# Mutating a minibinder against a DUF3081 family protein

The target is a DUF3081 family protein from Gammaproteobacteria.

Target sequence: MENELNIHQALKVFHKIVKAGEKHGDGHTLLGVTALSDFDGYTIILQDNNVSLTIHFHNKYQIESTNKLAENDFFDKLKKIEQLK

Starting binder: SNFEGYEGEEAGLSEDEKVHNNLLEIQIQLLLLKERVHEARSDEERAIYRRTWRRLYRMAEEQRRRAKTSGLRAYAERIFDDLDEIKRLLDQ

Here is the predicted structure of the unmutated complex.
């Protein structure tokens, strides 16, 4: 497989962060990853200090990161969160 | 430092997988909306949340029409149960 984002997995991770994470303002944080959304109902965001993953309705996404190493570390955190019970 | 960005779209999704992802995203948005409605302090905030509620309702209707399996239809019906609950909270 290429370095394609698995949107379904990212959505499951988002869901776990919202349900199990600590709430701070409009965001929830679990294991260093913050889940945010805007008020329009189309957009969710997963981020840490160095990486922002935006997921749009219709299975589209955008990633912003400081570098590839930070991006890899971010996705390792998402995988760890996905594996939580 | 330098910020790098790129966009993408997940390739190779069947129609059922697209509907499933869309329902999951709607479910997530409803969970967040419910939390915001519980915390609302003003009519202005509630009006914003009613607009979001109406948008999510319309999105859910579209996915229900596209849902071809009994599993996806059942999921869509649970989404409408969540929508109804939030409507009751907004109307308090």

All structures and binding effects described here are a prediction model's estimates, not measurements.

## 1. Y6A and E25D

Swap in Y6A and E25D and the binder is predicted to bind more weakly. On the binder's strand, Ala6 keeps the backbone hydrogen bond to target Ile63 but loses the tyrosine's side-chain contacts with Ile63 and Glu71. In the first helix, the shorter Asp25 still meets target Leu11 and Phe57. The missing ring is the more visible loss, although either mutation could be responsible. Neither is kept.

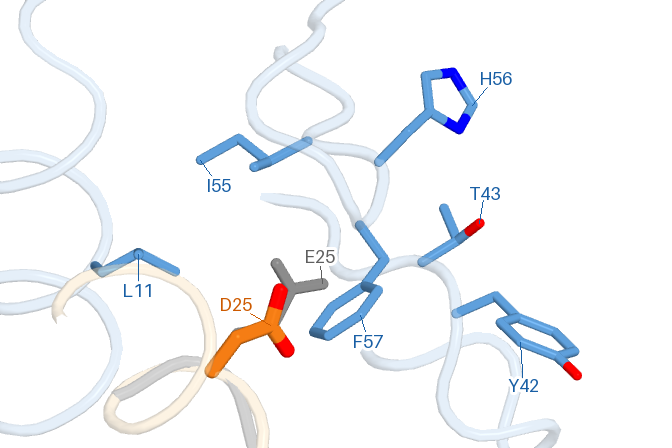
E25D, with the old side chain in gray, the new one in orange and target residues, including Leu11 and Phe57, in blue. In every panel, a dashed line is a polar contact in that particular model; the description keeps to bonds found in a majority of the models.

## 2. E10D and Q29S

In this model, E10D and Q29S appear to leave the binder worse at binding the target. Loop residue Asp10 retains its hydrogen bonds but no longer rests against target Asn6. In the first helix, Ser29 loses the glutamine's hydrogen bond to the backbone of target Thr43. Both side chains may be too short, and both mutations are dropped.

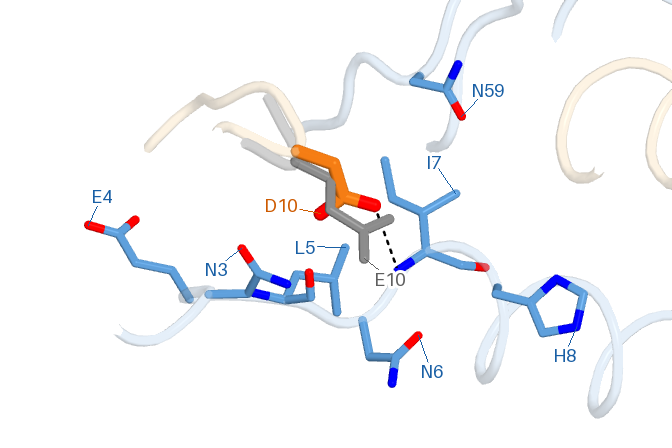
E10D beside target Asn6, Ile7 and Asn59.

## 3. E7D

The E7D mutant is expected to engage the target about as strongly as the running best. Glu7, on the binder's strand, lies against target Gln62, whereas aspartate only grazes Tyr61 and Gln62. That contact seems to contribute little, and the starting design remains the running best.

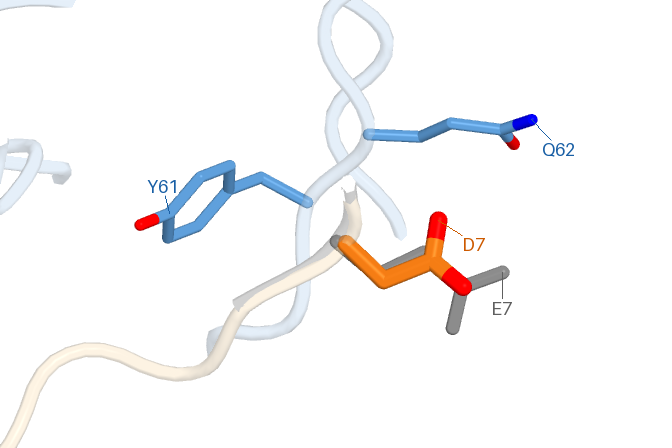
E7D beside target Tyr61 and Gln62.

## 4. Q27T and Q29A

Introduce Q27T and Q29A into the first helix and predicted binding weakens. Binder position 27 only brushes target His15 with either side chain. Ala29, however, cannot form the glutamine's hydrogen bond to target Thr43 and scarcely reaches Gly41. This again suggests a role for the binder's Gln29, without isolating it. The mutant is set aside.

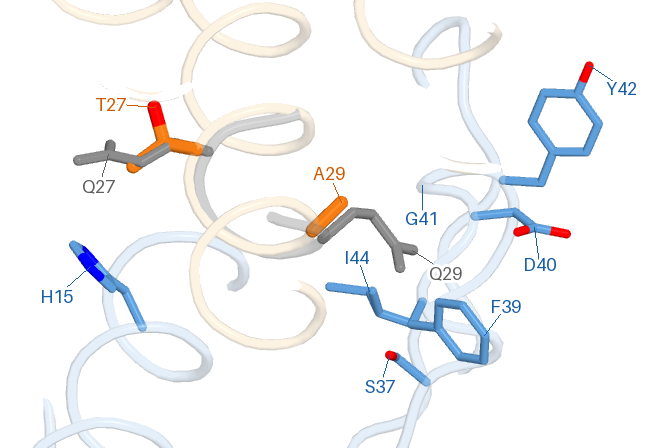
Q27T and Q29A, with target residues including His15, Ser37 and Gly41.

## 5. E10Q

In the model, E10Q makes the binder better at binding the target. Gln10 reproduces the glutamate's contacts, lying against target Asn6 and Ile7 and hydrogen bonding to the backbones of Ile7 and Asn59. These contacts therefore do not explain the gain, though a neutral amide may be cheaper to withdraw from water than a carboxylate. This mutant becomes the running best.

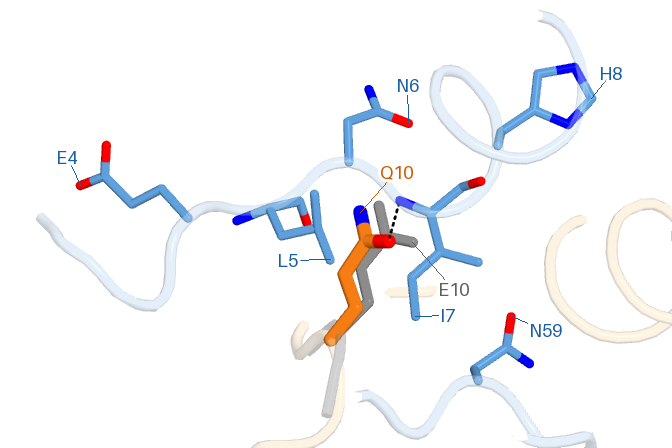
E10Q among target Asn6, Ile7, His8 and Asn59.

## 6. G5N

The G5N mutant is computed to bind about as strongly as the running best. In the loop before the binder's strand, Gly5 makes little contact, while asparagine hydrogen bonds to target Gln62 and leans on Glu64. A new hydrogen bond often just replaces one with water, which may be why nothing is gained. Gly5 stays.

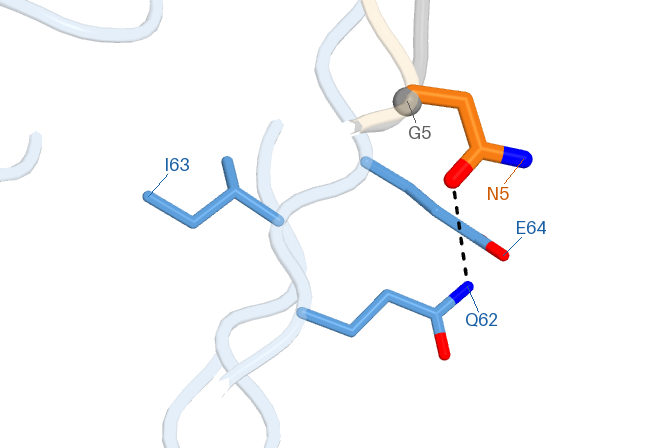
G5N beside target Gln62, Ile63 and Glu64.

## 7. Y6H

Swap in Y6H and the modelled binder performs much like the running best. His6 gives up contact with target Glu2 and Tyr61, but preserves the packing against Ile63 and the hydrogen bonds to Ile63 and Glu71. A smaller polar ring apparently suffices here. With no improvement, Tyr6 is retained.

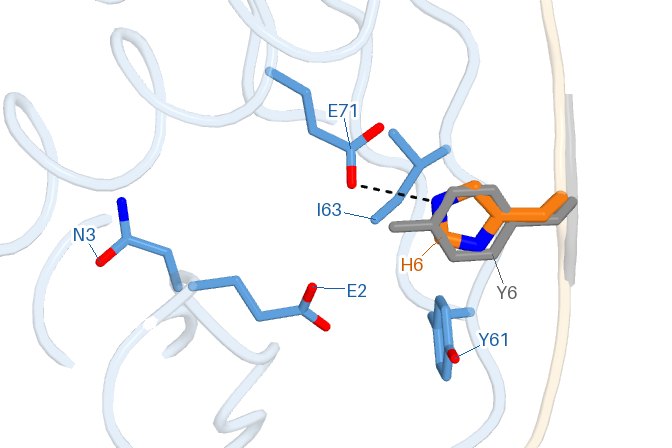
Y6H with target Glu2, Tyr61, Ile63 and Glu71.

## 8. E35H and R55I

In this model, E35H and R55I appear to impair binding. Glu35, in the binder's first helix, only skims target Lys23 and His28, and histidine finds no lasting partner. In the second helix, Ile55 still meets target Tyr42 but loses the arginine's packing against Asp40 and its hydrogen bond to that residue's backbone. Losing a positive charge near an aspartate may also hurt, though the two mutations cannot be separated. Both are discarded.

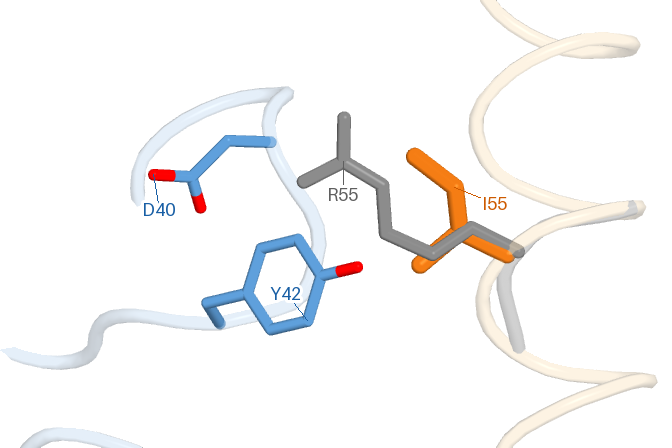
R55I beside target Asp40 and Tyr42.

## 9. N2T

The N2T mutant is predicted to hold the target about as firmly as the running best does. Near the binder's amino terminus, Asn2 brushes target Ser65, and threonine is similarly tentative with Ser65 and Thr66. The position seems peripheral, and the mutation is not adopted.

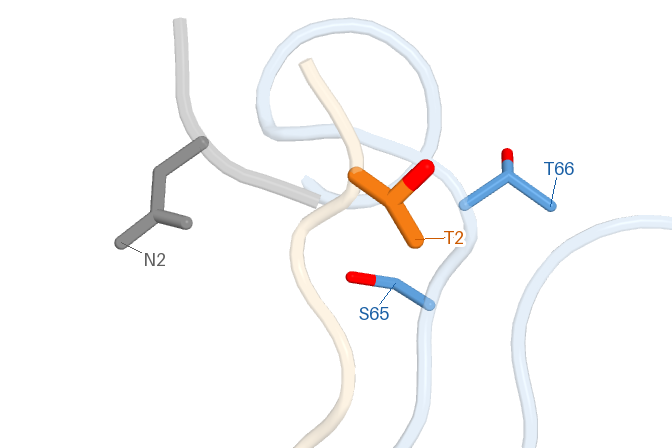
N2T near target Ser65 and Thr66, with the old binder superimposed on the new pose.

## 10. Y6A and Q10E

Combine Y6A with Q10E and predicted affinity falls. Ala6 keeps only its backbone hydrogen bond to target Ile63, while Glu10 here loses the backbone bond to target Asn59. Because Q10E reverses an earlier gain, it could explain the decline by itself, leaving the cost of Y6A uncertain. The running best is unchanged.

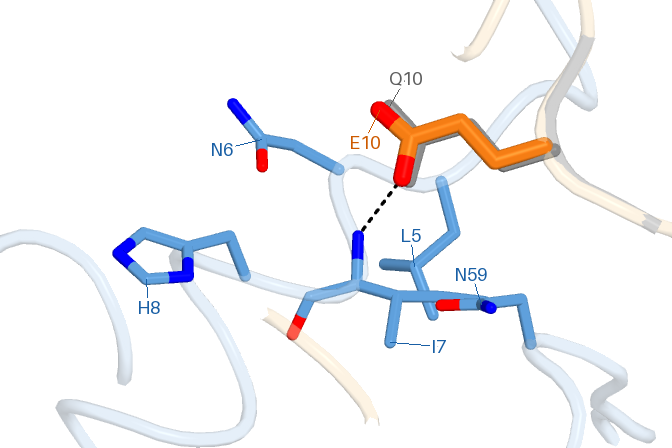
Q10E beside target Asn6, Ile7 and Asn59.

## 11. G8I and Q29S

As modelled, G8I and Q29S leave the binder worse at binding. Ile8 adds packing against target Tyr61, but its strand neighbor Tyr6 loses contact with target Tyr61 and Ile63, including a backbone hydrogen bond. Ser29 forfeits the glutamine's bonds to target Ser37 and Thr43. Disturbed strand pairing, a lost polar anchor or both could be the cause. Neither mutation is carried forward.

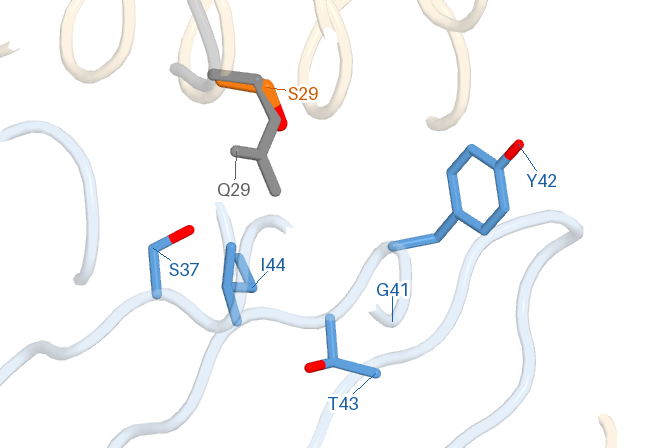
Q29S with target Ser37, Gly41 and Thr43.

## 12. I26K

The I26K mutant is expected to engage the target less strongly than the running best. Ile26, in the first helix, lies against target Phe57, whereas lysine makes no stable contact. The binder's Asn22 and Glu25 also lose touch with that ring. A charged side chain probably suits this hydrophobic spot poorly, and new contacts elsewhere do not compensate. Ile26 stays.

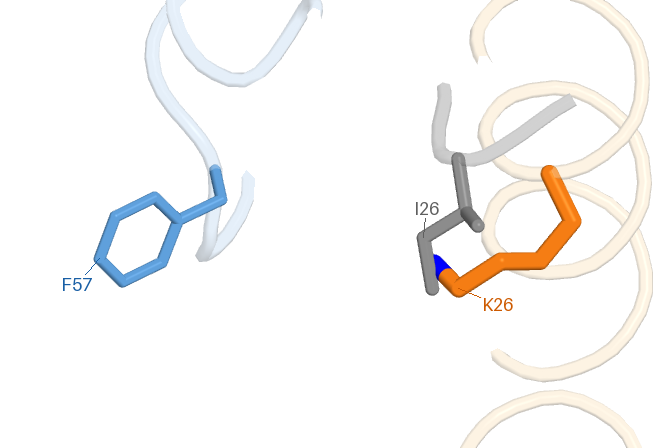
I26K beside target Phe57.

## 13. L24N

Swap in L24N and computed binding weakens. Asn24, in the first helix, still touches target Leu11 and adds a hydrogen bond to His8. Meanwhile, the binder's Asn21 loses its own bond to that histidine, and binder His20 stops packing against it. The mutant seems to trade one hydrogen bond for another while surrendering nonpolar surface, and it is dropped.

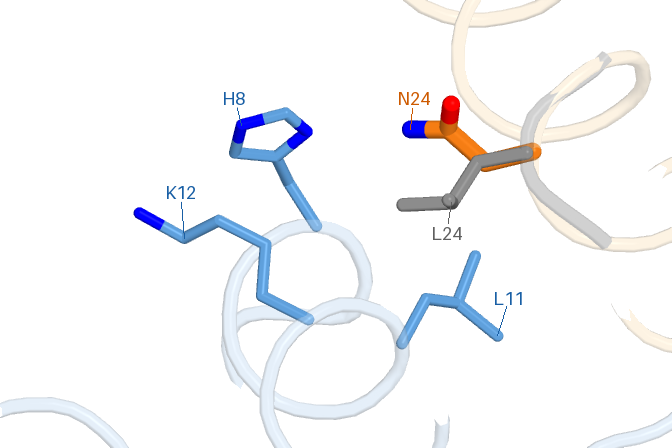
L24N with target His8, Leu11 and Lys12.

## 14. L24P

In this model, L24P leaves the binder far worse at binding the target. Pro24 hardly reaches target Leu11, on which leucine rests, and the bond from binder Asn21 to target His8 disappears. Proline lacks the backbone amide hydrogen that a helix uses, so distortion of the first helix may explain the larger penalty. The running best stands.

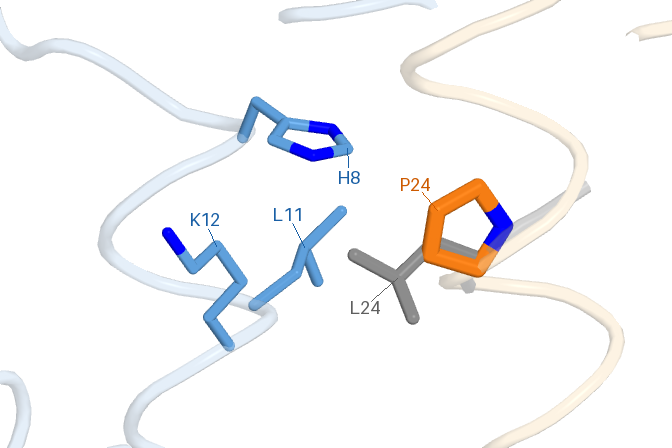
L24P with target His8, Leu11 and Lys12.

## 15. L24F and E25F

The mutant carrying L24F and E25F is predicted to engage the target more strongly than the running best. Where Leu24 meets only target Leu11, Phe24 also reaches His8, Lys12 and His15. Phe25 keeps the glutamate's contacts with target Leu11 and Phe57 and adds Tyr42, Thr43, Ile44, Ile55 and His56.

The rings plausibly fill unused space, and E25F also removes a charge from largely hydrophobic surroundings. Neither mutation is tested alone, so the credit belongs to the pair. This mutant becomes the running best.

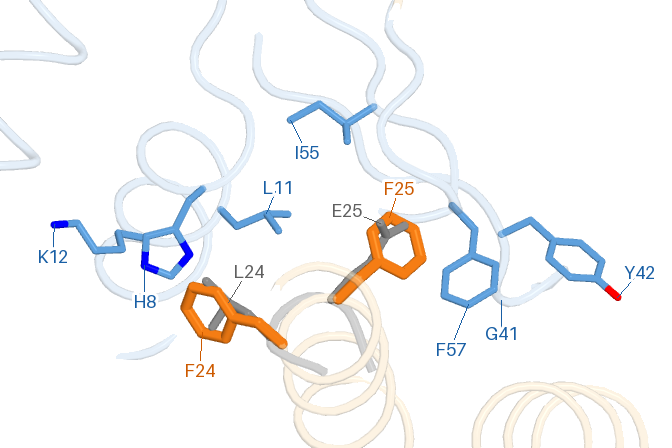
L24F and E25F among target His8, Leu11, Lys12, Tyr42, Ile55 and Phe57.

## 16. N22D

Add N22D and predicted binding stays about level with the running best. Asp22, in the first helix, keeps the asparagine's contact with target Phe57 and hydrogen bonds to both the backbone and side chain of His58. The cost of partly burying a charge may cancel these gains. The mutation is not kept.

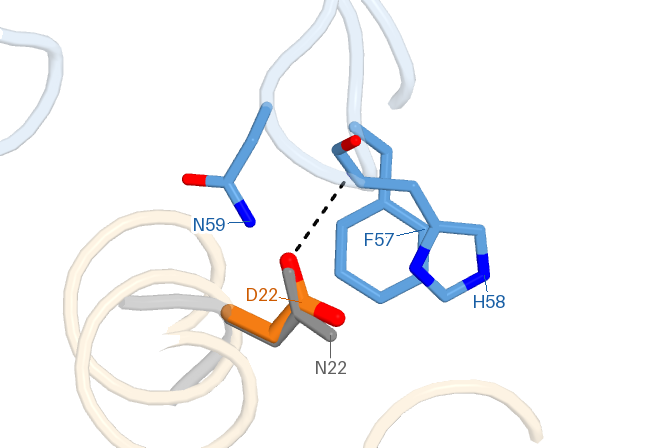
N22D beside target Phe57, His58 and Asn59.

## The final design and what the target favors

The best design carries E10Q, L24F and E25F. It is predicted to bind far better than the starting binder, and its interface is modelled with confidence.

Final binder: SNFEGYEGEQAGLSEDEKVHNNLFFIQIQLLLLKERVHEARSDEERAIYRRTWRRLYRMAEEQRRRAKTSGLRAYAERIFDDLDEIKRLLDQ

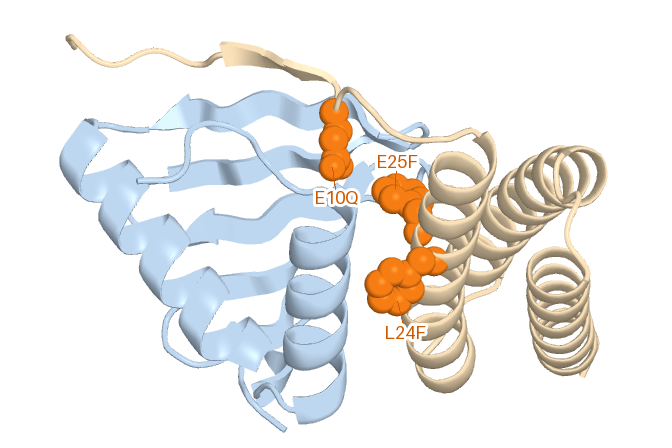
The final complex, with the target in pale blue, the binder in pale orange and the side chains changed by E10Q, L24F and E25F as orange spheres.

The predictions favor a large hydrophobic face on the binder's first helix. Phe24 and Phe25 together cover the target from Leu11 and His15 across to Ile44 and Phe57, and binder Ile26 adds nonpolar packing against target Phe57. The binder's Ile28, Leu31 and Leu32 extend this face toward target Phe14 and Val18, although no mutant tests them.

Around that core, the predictions favor glutamine over glutamate at binder position 10. Paired mutations suggest, less firmly, keeping the long polar side chains of Gln29 and Arg55, which reach the target's backbone. On the binder's strand, tyrosine and histidine serve about equally at position 6, and glycine is the safer choice at 8.

The changes to avoid are proline above all, and also asparagine, at position 24, lysine at 26, and probably short side chains at 29. Extra hydrogen bonds from positions 5 and 22 bring no predicted benefit. Both gains in predicted binding come from mutants that replace an interface glutamate with a neutral side chain while preserving its contacts.